The target is a bacterial type II toxin-antitoxin system RelE/ParE family toxin.

Target sequence: MTLPISVAPAATFDIADGTTAYEATRSGLGREFLHELRRARFQIERFPAGSQQVLPGVWRCLIRRFPFGVFYRTLPDRIEIVAVLPTQADPFRLTVRAELARSQ

Starting antibody Fv, numbered sequentially along each chain: VH: EVQLQQSGPELVKPGASVKVSCKASGYTFTSYLMYWVKQSHGKSLEWIGYINPKSGGTSYNQKFKGKATLTVDKSSSTAFMHLNSLTSEDSAVYYCARLDTNSGEALDYWGQGTSVTVSS VL: DIVLTQSPASLAVSLGQRATISCKASQSLLLFGNNLLNWYQQKPGQPPKLLIYAASNRASAIPARFSGSGSGTDFTLNIHPVQEEDAATYYCQQYDKSPVTFGGGTKLEIK

Co-folded model of the target and the binder:
């Protein structure tokens, strides 16, 4: 049995920003980014315990081909994506996003 | 309307402690991180840290670890900053400010400031 | 720590003209499509007021004469046309890395 996935508002903006930036680099690249993001989302849904824990209660699933991670936490009733960030993003970005998710 | 009402000015002696309060109204206190910022007279702004009023989780500028302690009282929608072992270098105006993330992690509402003066 | 260097430290601009304020970061603030930099206005005796978030977006109720631009390490706040109420000190702020840091400020005077 799989838990439903929700996407925090901040993560929704992350996805839009990443998609727009890749599309500006080359027509169609934003669509390719979204395709690999969807694959990562499927992996998380099926194997939420299979990812690397990067903070207490926060896991990271890498996006194929793109230097991005999908960061999530597991709640009793759902999996929540709290950020979609470049792998080189400072840990402070994730620390803030994890706390904001806990305010929700 | 969102308001952050801070406690009044403090005149204290070196070595003493002070506790600055910041009472929030007009929004759900526990849904936003609260930042604290120091402004020495005629100088730039320095980030002290933040507290999550819901979880109690904090993050501090390393420069202020050991100097400042951030706490909240959820029942009164009030954030607090405790400064210990005061020196003249702690004389400043201190602000609380709310972090908004619907518009790119900016400090969208600020308290009026609390002046702390440490005199010998 | 990321150092934000503002220039000039002060400037005087005639009413109706353009004020241009620079903020230069010691390292890039660009996180894939987003510049992690905000601008604040502070008048004497008042707290800072948010003007621009994410380098180029005006905050709620901020007049169109305020605009932000730039990317990476070089950012600009433009005020055009300058009005009397714009006399203030302006600060840039980064939120990419801990500690959050602010620029040294730029004082704008109306001559």
């Amino acid at each position: 049995m799989t838990l439903p996935i929700s996407v925090a508002p901040a993560a929704t903006f992350d996805i839009a920003d990443g998609t727009t930036a890749y599309e500006a680099t080359r027509s169609g690249l934003g669509r390719e980014f979204l395709h690999e993001l969807r694959r990562a989302r499927f992996q998380i849904e099926r194997f939420p315990a299979g990812s690397q824990q990067v903070l207490p209660g926060v896991w990271r699933c890498l996006i194929r081909r793109f230097p991005f991670g999908v960061f999530y936490r597991t709640l009793p009733d759902r999996i929540e994506i709290v950020a979609v960030l470049p792998t080189q993003a400072d840990p402070f970005r994730l620390t803030v996003r994890a706390e904001l998710a806990r305010s929700q | 309307e969102v308001q952050l009402q801070q406690s009044g000015p403090e005149l204290v002696k070196p070595g003493a402690s002070v506790k600055v309060s910041c009472k929030a109204s007009g929004y759900t206190f526990t849904s936003y991180l609260m930042y604290w910022v120091k402004q020495s007279h005629g100088k730039s702004l320095e980030w002290i840290g933040y507290i999550n009023p819901k979880s109690g989780g904090t993050s501090y500028n390393q420069k202020f670890k050991g100097k400042a302690t951030l706490t909240v009282d959820k029942s009164s929608s009030t954030a607090f900053m405790h400064l210990n072992s005061l020196t003249s270098e702690d004389s400043a105006v201190y602000y609380c400010a709310r972090l908004d993330t619907n518009s790119g992690e900016a400090l969208d509402y600020w308290g009026q400031g609390t002046s702390v003066t440490v005199s010998s | 720590d990321i150092v934000l260097t503002q220039s000039p430290a002060s400037l005087a601009v005639s009413l109706g003209q353009r004020a241009t304020i620079s903020c230069k970061a010691s390292q890039s603030l660009l996180l894939f499509g987003n510049n992690l930099l905000n601008w604040y206005q502070q008048k004497p005796g008042q707290p800072p007021k948010l003007l621009i978030y994410a380098a180029s977006n005006r905050a709620s109720a901020i007049p169109a004469r305020f605009s932000g631009s730039g990317s990476g390490t070089d950012f600009t706040l433009n005020i055009h046309p300058v009005q009397e109420e714009d006399a203030a000190t302006y600060y840039c702020q980064q939120y990419d890395k801990s500690p959050v840091t602010f620029g040294g400020g730029t004082k704008l005077e109306i001559k």

All structures and changes in binding here are computed, not measured.

## Mutant 1

VH L33Q, VL N34R and VL D96E come first: predicted binding worsens sharply. Originally, VH L33 rests against target E99 and L100, and VL N34 hydrogen-bonds to target D17. The mutant cannot be placed reliably, so its contacts offer no explanation. The starting design remains the incumbent.

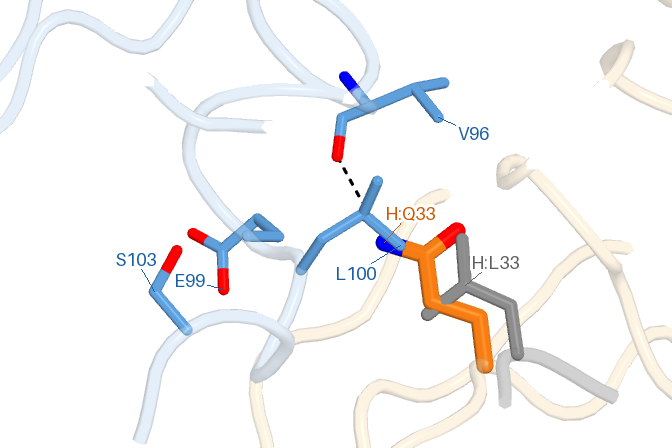
VH L33Q near target V96, E99, L100 and S103, with the old side chain gray, the new orange and target residues blue. In every panel, a dashed line is a polar contact in that particular model; the text counts only contacts that most of the models share.

## Mutant 2

Consider VH E105R, VL G33E and VL S98Y, which greatly hurt predicted binding. VH E105 forms salt bridges with target R93 and R97. In a different pose, its arginine replacement lies near those positive charges and pairs with target D14 and D17, while VL Y98 leaves target F92 for T20. Charge repulsion plausibly contributes.

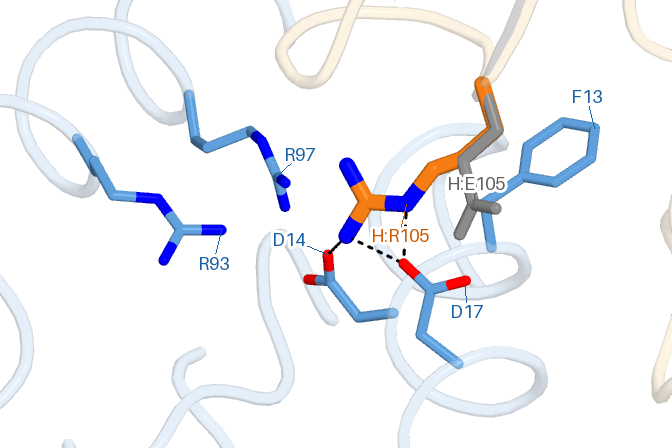
VH E105R with target D14, D17, R93 and R97, the old binder overlaid on the new pose.

## Mutant 3

Predicted affinity for VH Y50F, VL L36Y and VL D96Y is improved. VH F50 keeps target F92 and V96 and adds E99. Both VL tyrosines lie against target R93, which their predecessors only graze, and VL Y96 hydrogen-bonds to the target D90 backbone. These gains apparently outweigh two lost salt bridges, VH E105 to target R97 and VL K97 to target D90. All three mutations carry forward.

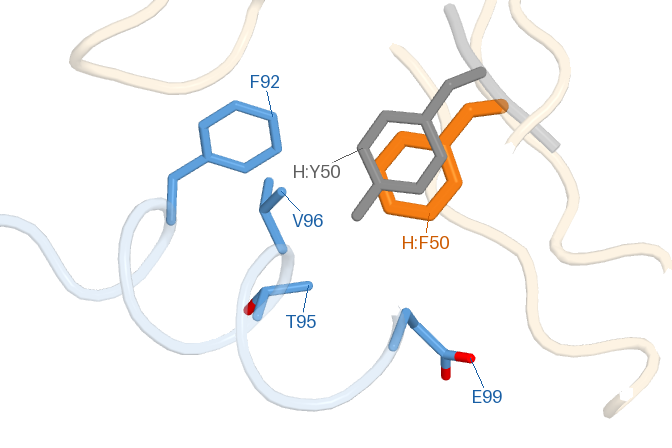
VH Y50F beside target F92, V96 and E99.

## Mutant 4

For VH T30S, VH L99W and VL Y36T, the predicted outcome is a large loss of affinity. The tryptophan adds bulk but only brushes target V96, and the short threonine scarcely reaches target R93. Hydrogen bonds from VL Y95 to target R93 and VL Y96 to target D90 disappear, suggesting a disturbed CDR-L3.

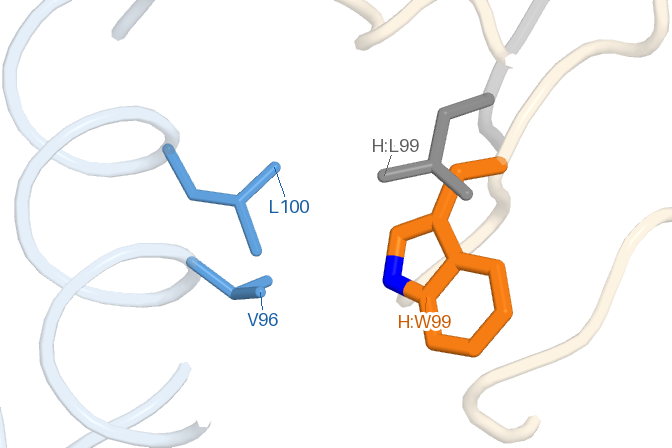
VH L99W with target V96 and L100.

## Mutant 5

In modelled binding, VH T30L, VL K97S and VL S98P are a long step backward from the incumbent. The new VL residues still touch target D90 and F92, but the same two CDR-L3 hydrogen bonds vanish. Proline may restrict the loop's backbone unfavorably.

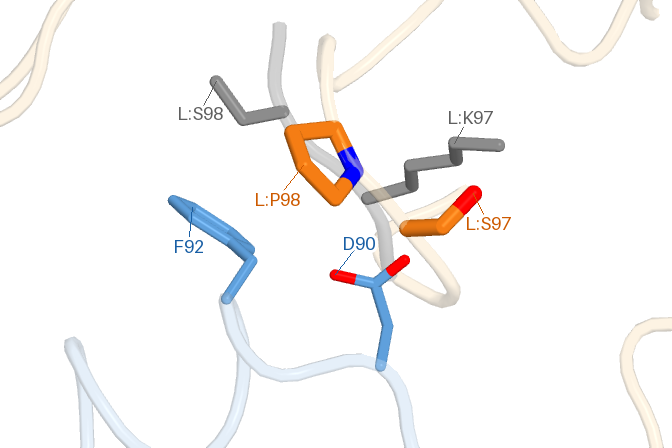
VL S98P and VL K97S near target D90 and F92.

## Mutant 6

Given VL L31Y, VL Y96D and VL S98G, binding is expected to diminish. VL Y31 keeps target P86 but loses A89. Aspartate at VL 96 surrenders the tyrosine's packing and hydrogen bond, and puts an acid near target D90. New hydrogen bonds from VL G98 to target D90 and VL Y36 to target R93 may soften the loss.

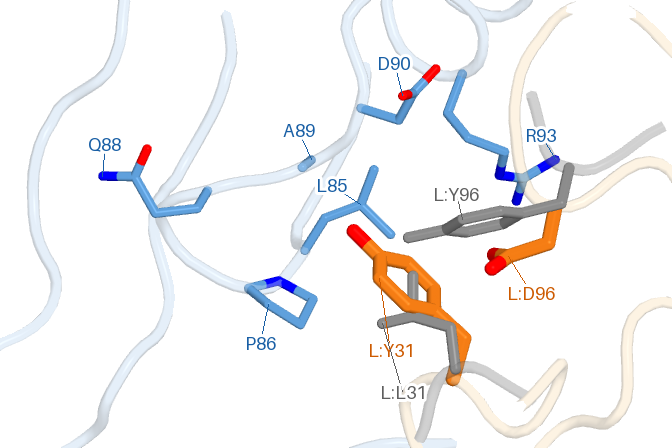
VL Y96D and VL L31Y with target P86, A89, D90 and R93.

## Mutant 7

With VH S31D, VH F50Y and VL Y95H, predicted binding worsens greatly. VL H95 gains target F92 and V96, but VH Y50 loses both, and VH W47 also loses target F92. Weaker aromatic coverage of this hydrophobic patch may be responsible, along with the broken hydrogen bond from VL Y96 to target D90.

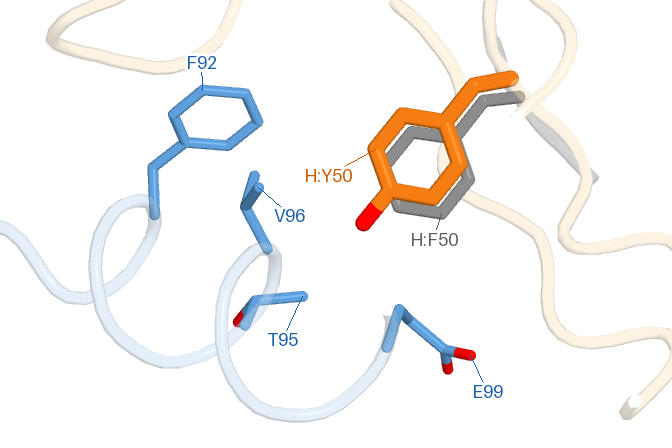
VH F50Y beside target F92, V96 and E99.

## Mutant 8

Take VH T30S, VL Y36S and VL K97T, which hurt predicted binding. VL S36 trades ring packing for a hydrogen bond to target R93, and VL T97 adds one to target D90. However, VL Y95 and Y96 lose their bonds to those residues, and the small polar replacements seem not to compensate.

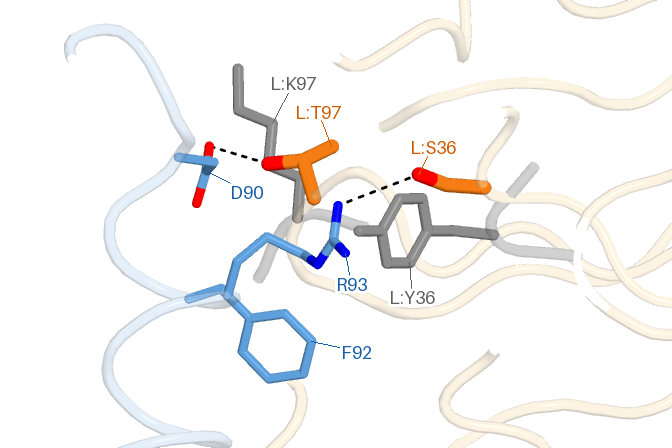
VL K97T and VL Y36S near target D90, F92 and R93.

## Mutant 9

Computed affinity for VH K54R, VH E105D and VL Y96M is severely compromised. Both VH mutations preserve charge: VH R54 still meets target S103, and VH D105 still pairs with target R93. VL M96 only skims target D90 and R93, making the missing tyrosine the likeliest cause.

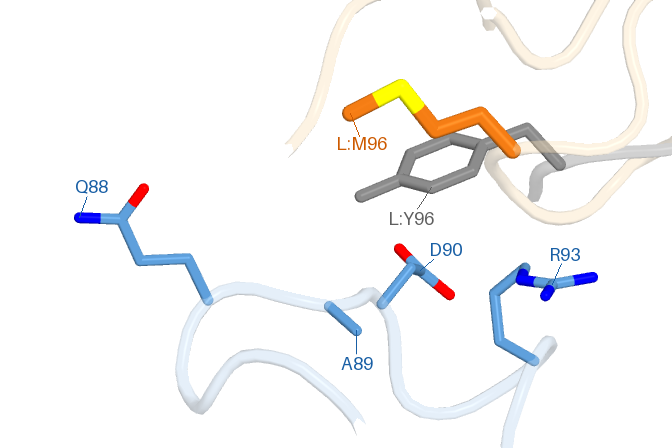
VL Y96M with target D90 and R93.

## Mutant 10

For VH L33I, VH F50Y and VL Y96L, the prediction is a steep loss of affinity. VH I33 retains target E99 and L100, whereas VH Y50 loses target E99. VL L96 reaches target R93 but no longer holds D90, suggesting that hydrophobic bulk alone cannot replace tyrosine.

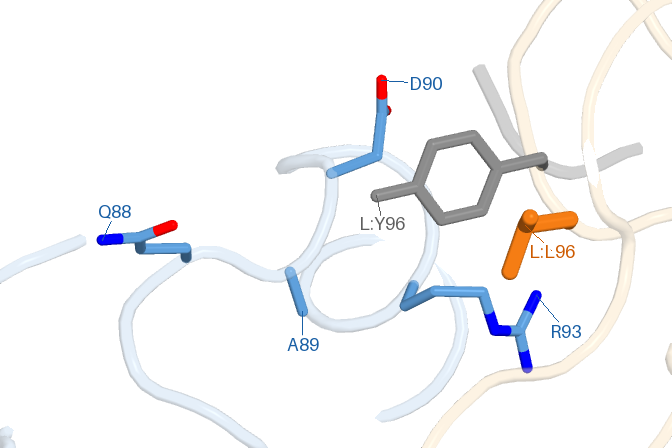
VL Y96L beside target D90 and R93.

## Mutant 11

In predicted binding, VH L33G, VH N52R and VH L99V fall far behind the incumbent. Glycine removes the side chain covering target E99 and L100, while arginine replaces a compact hydrogen-bond partner of target E99 and S103. Either could matter, but no dependable pose emerges to explain the loss.

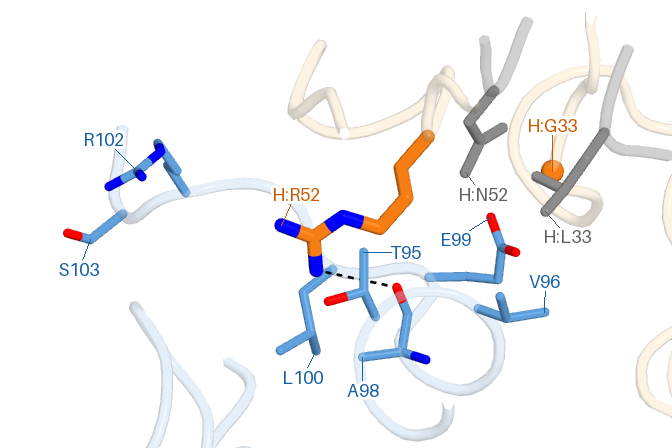
VH N52R and VH L33G near target E99, L100 and S103.

## Mutant 12

Given VH L99R, VH G104P and VL Y96L, much weaker binding is expected. VH R99 gains contact with target L100, but VL L96 again lets go of target D90. VH P104 makes no lasting target contact, yet may reshape CDR-H3, since neighboring VH E105 loses its salt bridge to target R93.

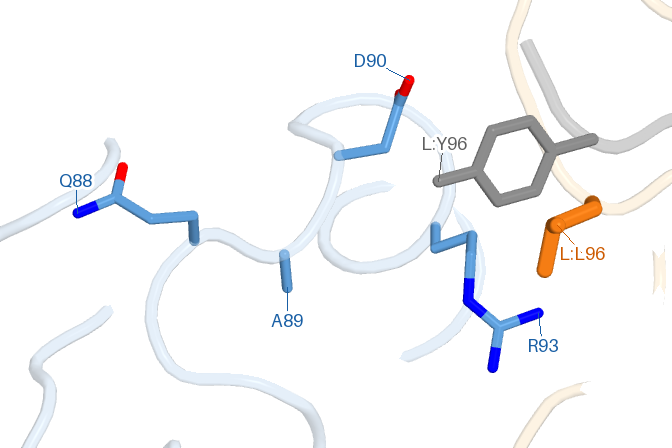
VL Y96L with target Q88, A89, D90 and R93.

## Mutant 13

Next are VH N52D, VL F32D and VL Y95R: modelled binding worsens drastically. The mutant's placement is uncertain, so only the old contacts offer clues. One aspartate would face acidic target E99, and the other replaces a ring nestled among target G18, A21, Y22, F68 and P86, probably a poor setting for charge.

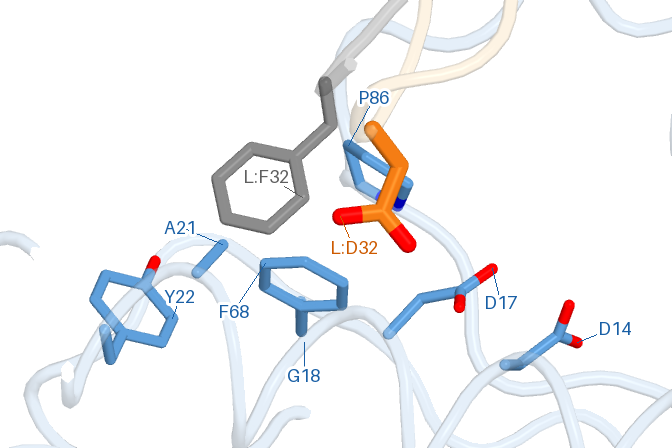
VL F32D overlaid on the earlier pose, with target G18, A21, Y22, F68 and P86.

## Mutant 14

Turn to VL F32V, VL Y36F and VL Y95M, which help predicted binding. VL V32 keeps target F68 and P86, exchanging G18, A21 and Y22 for D17. Target R93 retains packing from VL F36 and a hydrogen bond from the VL M95 backbone, and gains VL L31. Smaller side chains may let the loops settle closer, though no single mutation can be credited. This becomes the incumbent.

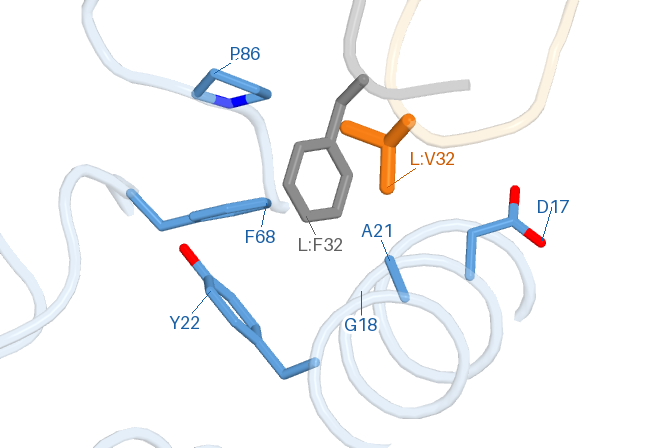
VL F32V near target D17, A21, F68 and P86.

## Mutant 15

Predicted affinity for VH T30V, VH L33Y and VL K97S is badly compromised. VH T30 is peripheral, while VH L33 sits against target E99 and L100, where tyrosine might be too large. Without a trustworthy pose, that remains conjecture.

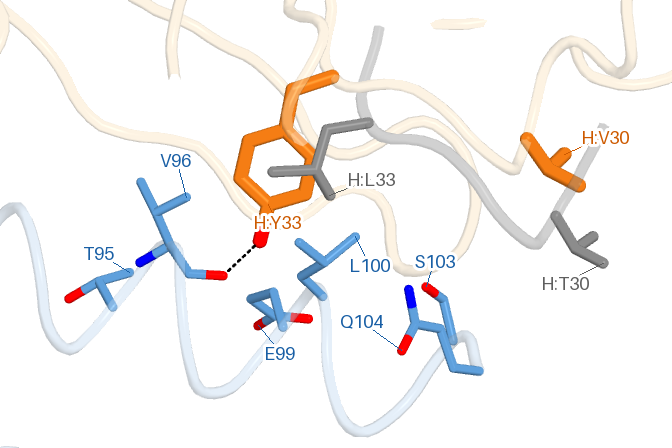
VH L33Y and VH T30V with target E99, L100 and S103.

## Mutant 16

For VH E105D, VL V32Y and VL Y96L, the computed outcome is a major loss of affinity. VL Y32 adds target G18 and L85, and VH D105 keeps the salt bridge. These seem insufficient: VL L96 forfeits hydrogen bonds to target D90 and R93, VL L31 loses target A89 and R93, and VH F50 loses target E99.

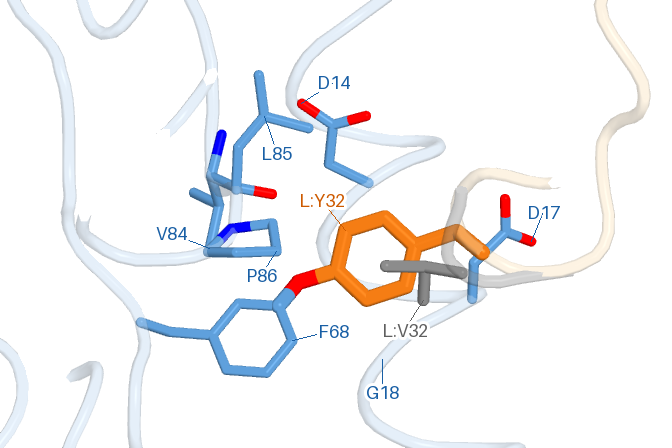
VL V32Y beside target D17, G18, F68, L85 and P86.

## The resulting design

Mutant 14 is the best overall, predicted to bind far better than the start. It carries VH Y50F and VL F32V, L36F, Y95M and D96Y.

Final sequence: VH: EVQLQQSGPELVKPGASVKVSCKASGYTFTSYLMYWVKQSHGKSLEWIGFINPKSGGTSYNQKFKGKATLTVDKSSSTAFMHLNSLTSEDSAVYYCARLDTNSGEALDYWGQGTSVTVSS VL: DIVLTQSPASLAVSLGQRATISCKASQSLLLVGNNFLNWYQQKPGQPPKLLIYAASNRASAIPARFSGSGSGTDFTLNIHPVQEEDAATYYCQQMYKSPVTFGGGTKLEIK

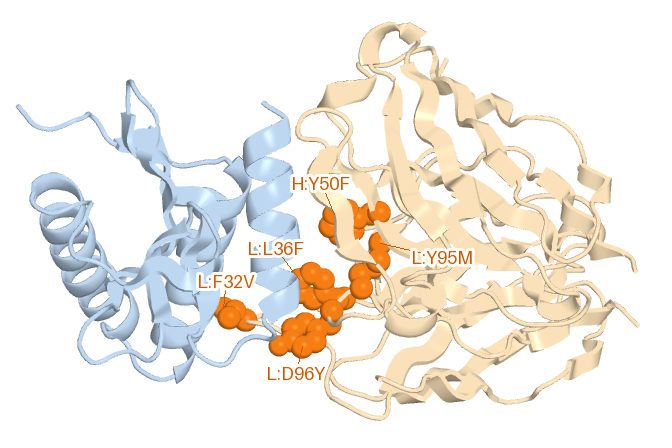
The final complex, with the target pale blue, the binder pale orange and side chains differing from the start as orange spheres.

## What this target wants

Because mutations come in groups, individual preferences are inferred. The predictions favor surrounding target D90 and R93 with tyrosine at VL 96, an aromatic ring at VL 36, leucine at VL 31 and glutamate at VH 105. VL 95 hydrogen-bonds through its backbone and accepts methionine. A salt bridge to target R97 appears dispensable.

They also favor nonpolar cover: VH F50, VH W47 and VL V100 over target F92, VH L33 over target L100, and valine at VL 32 against target F68 and P86. Small, neutral VH N52 and S55 supply hydrogen bonds to target E99.

The predictions disfavor combinations that replace VL Y96 or VH L33, put small polar residues at VL 36, introduce charge at VH 52 or VL 32, reverse the charge at VH 105, or place proline at VL 98 or VH 104.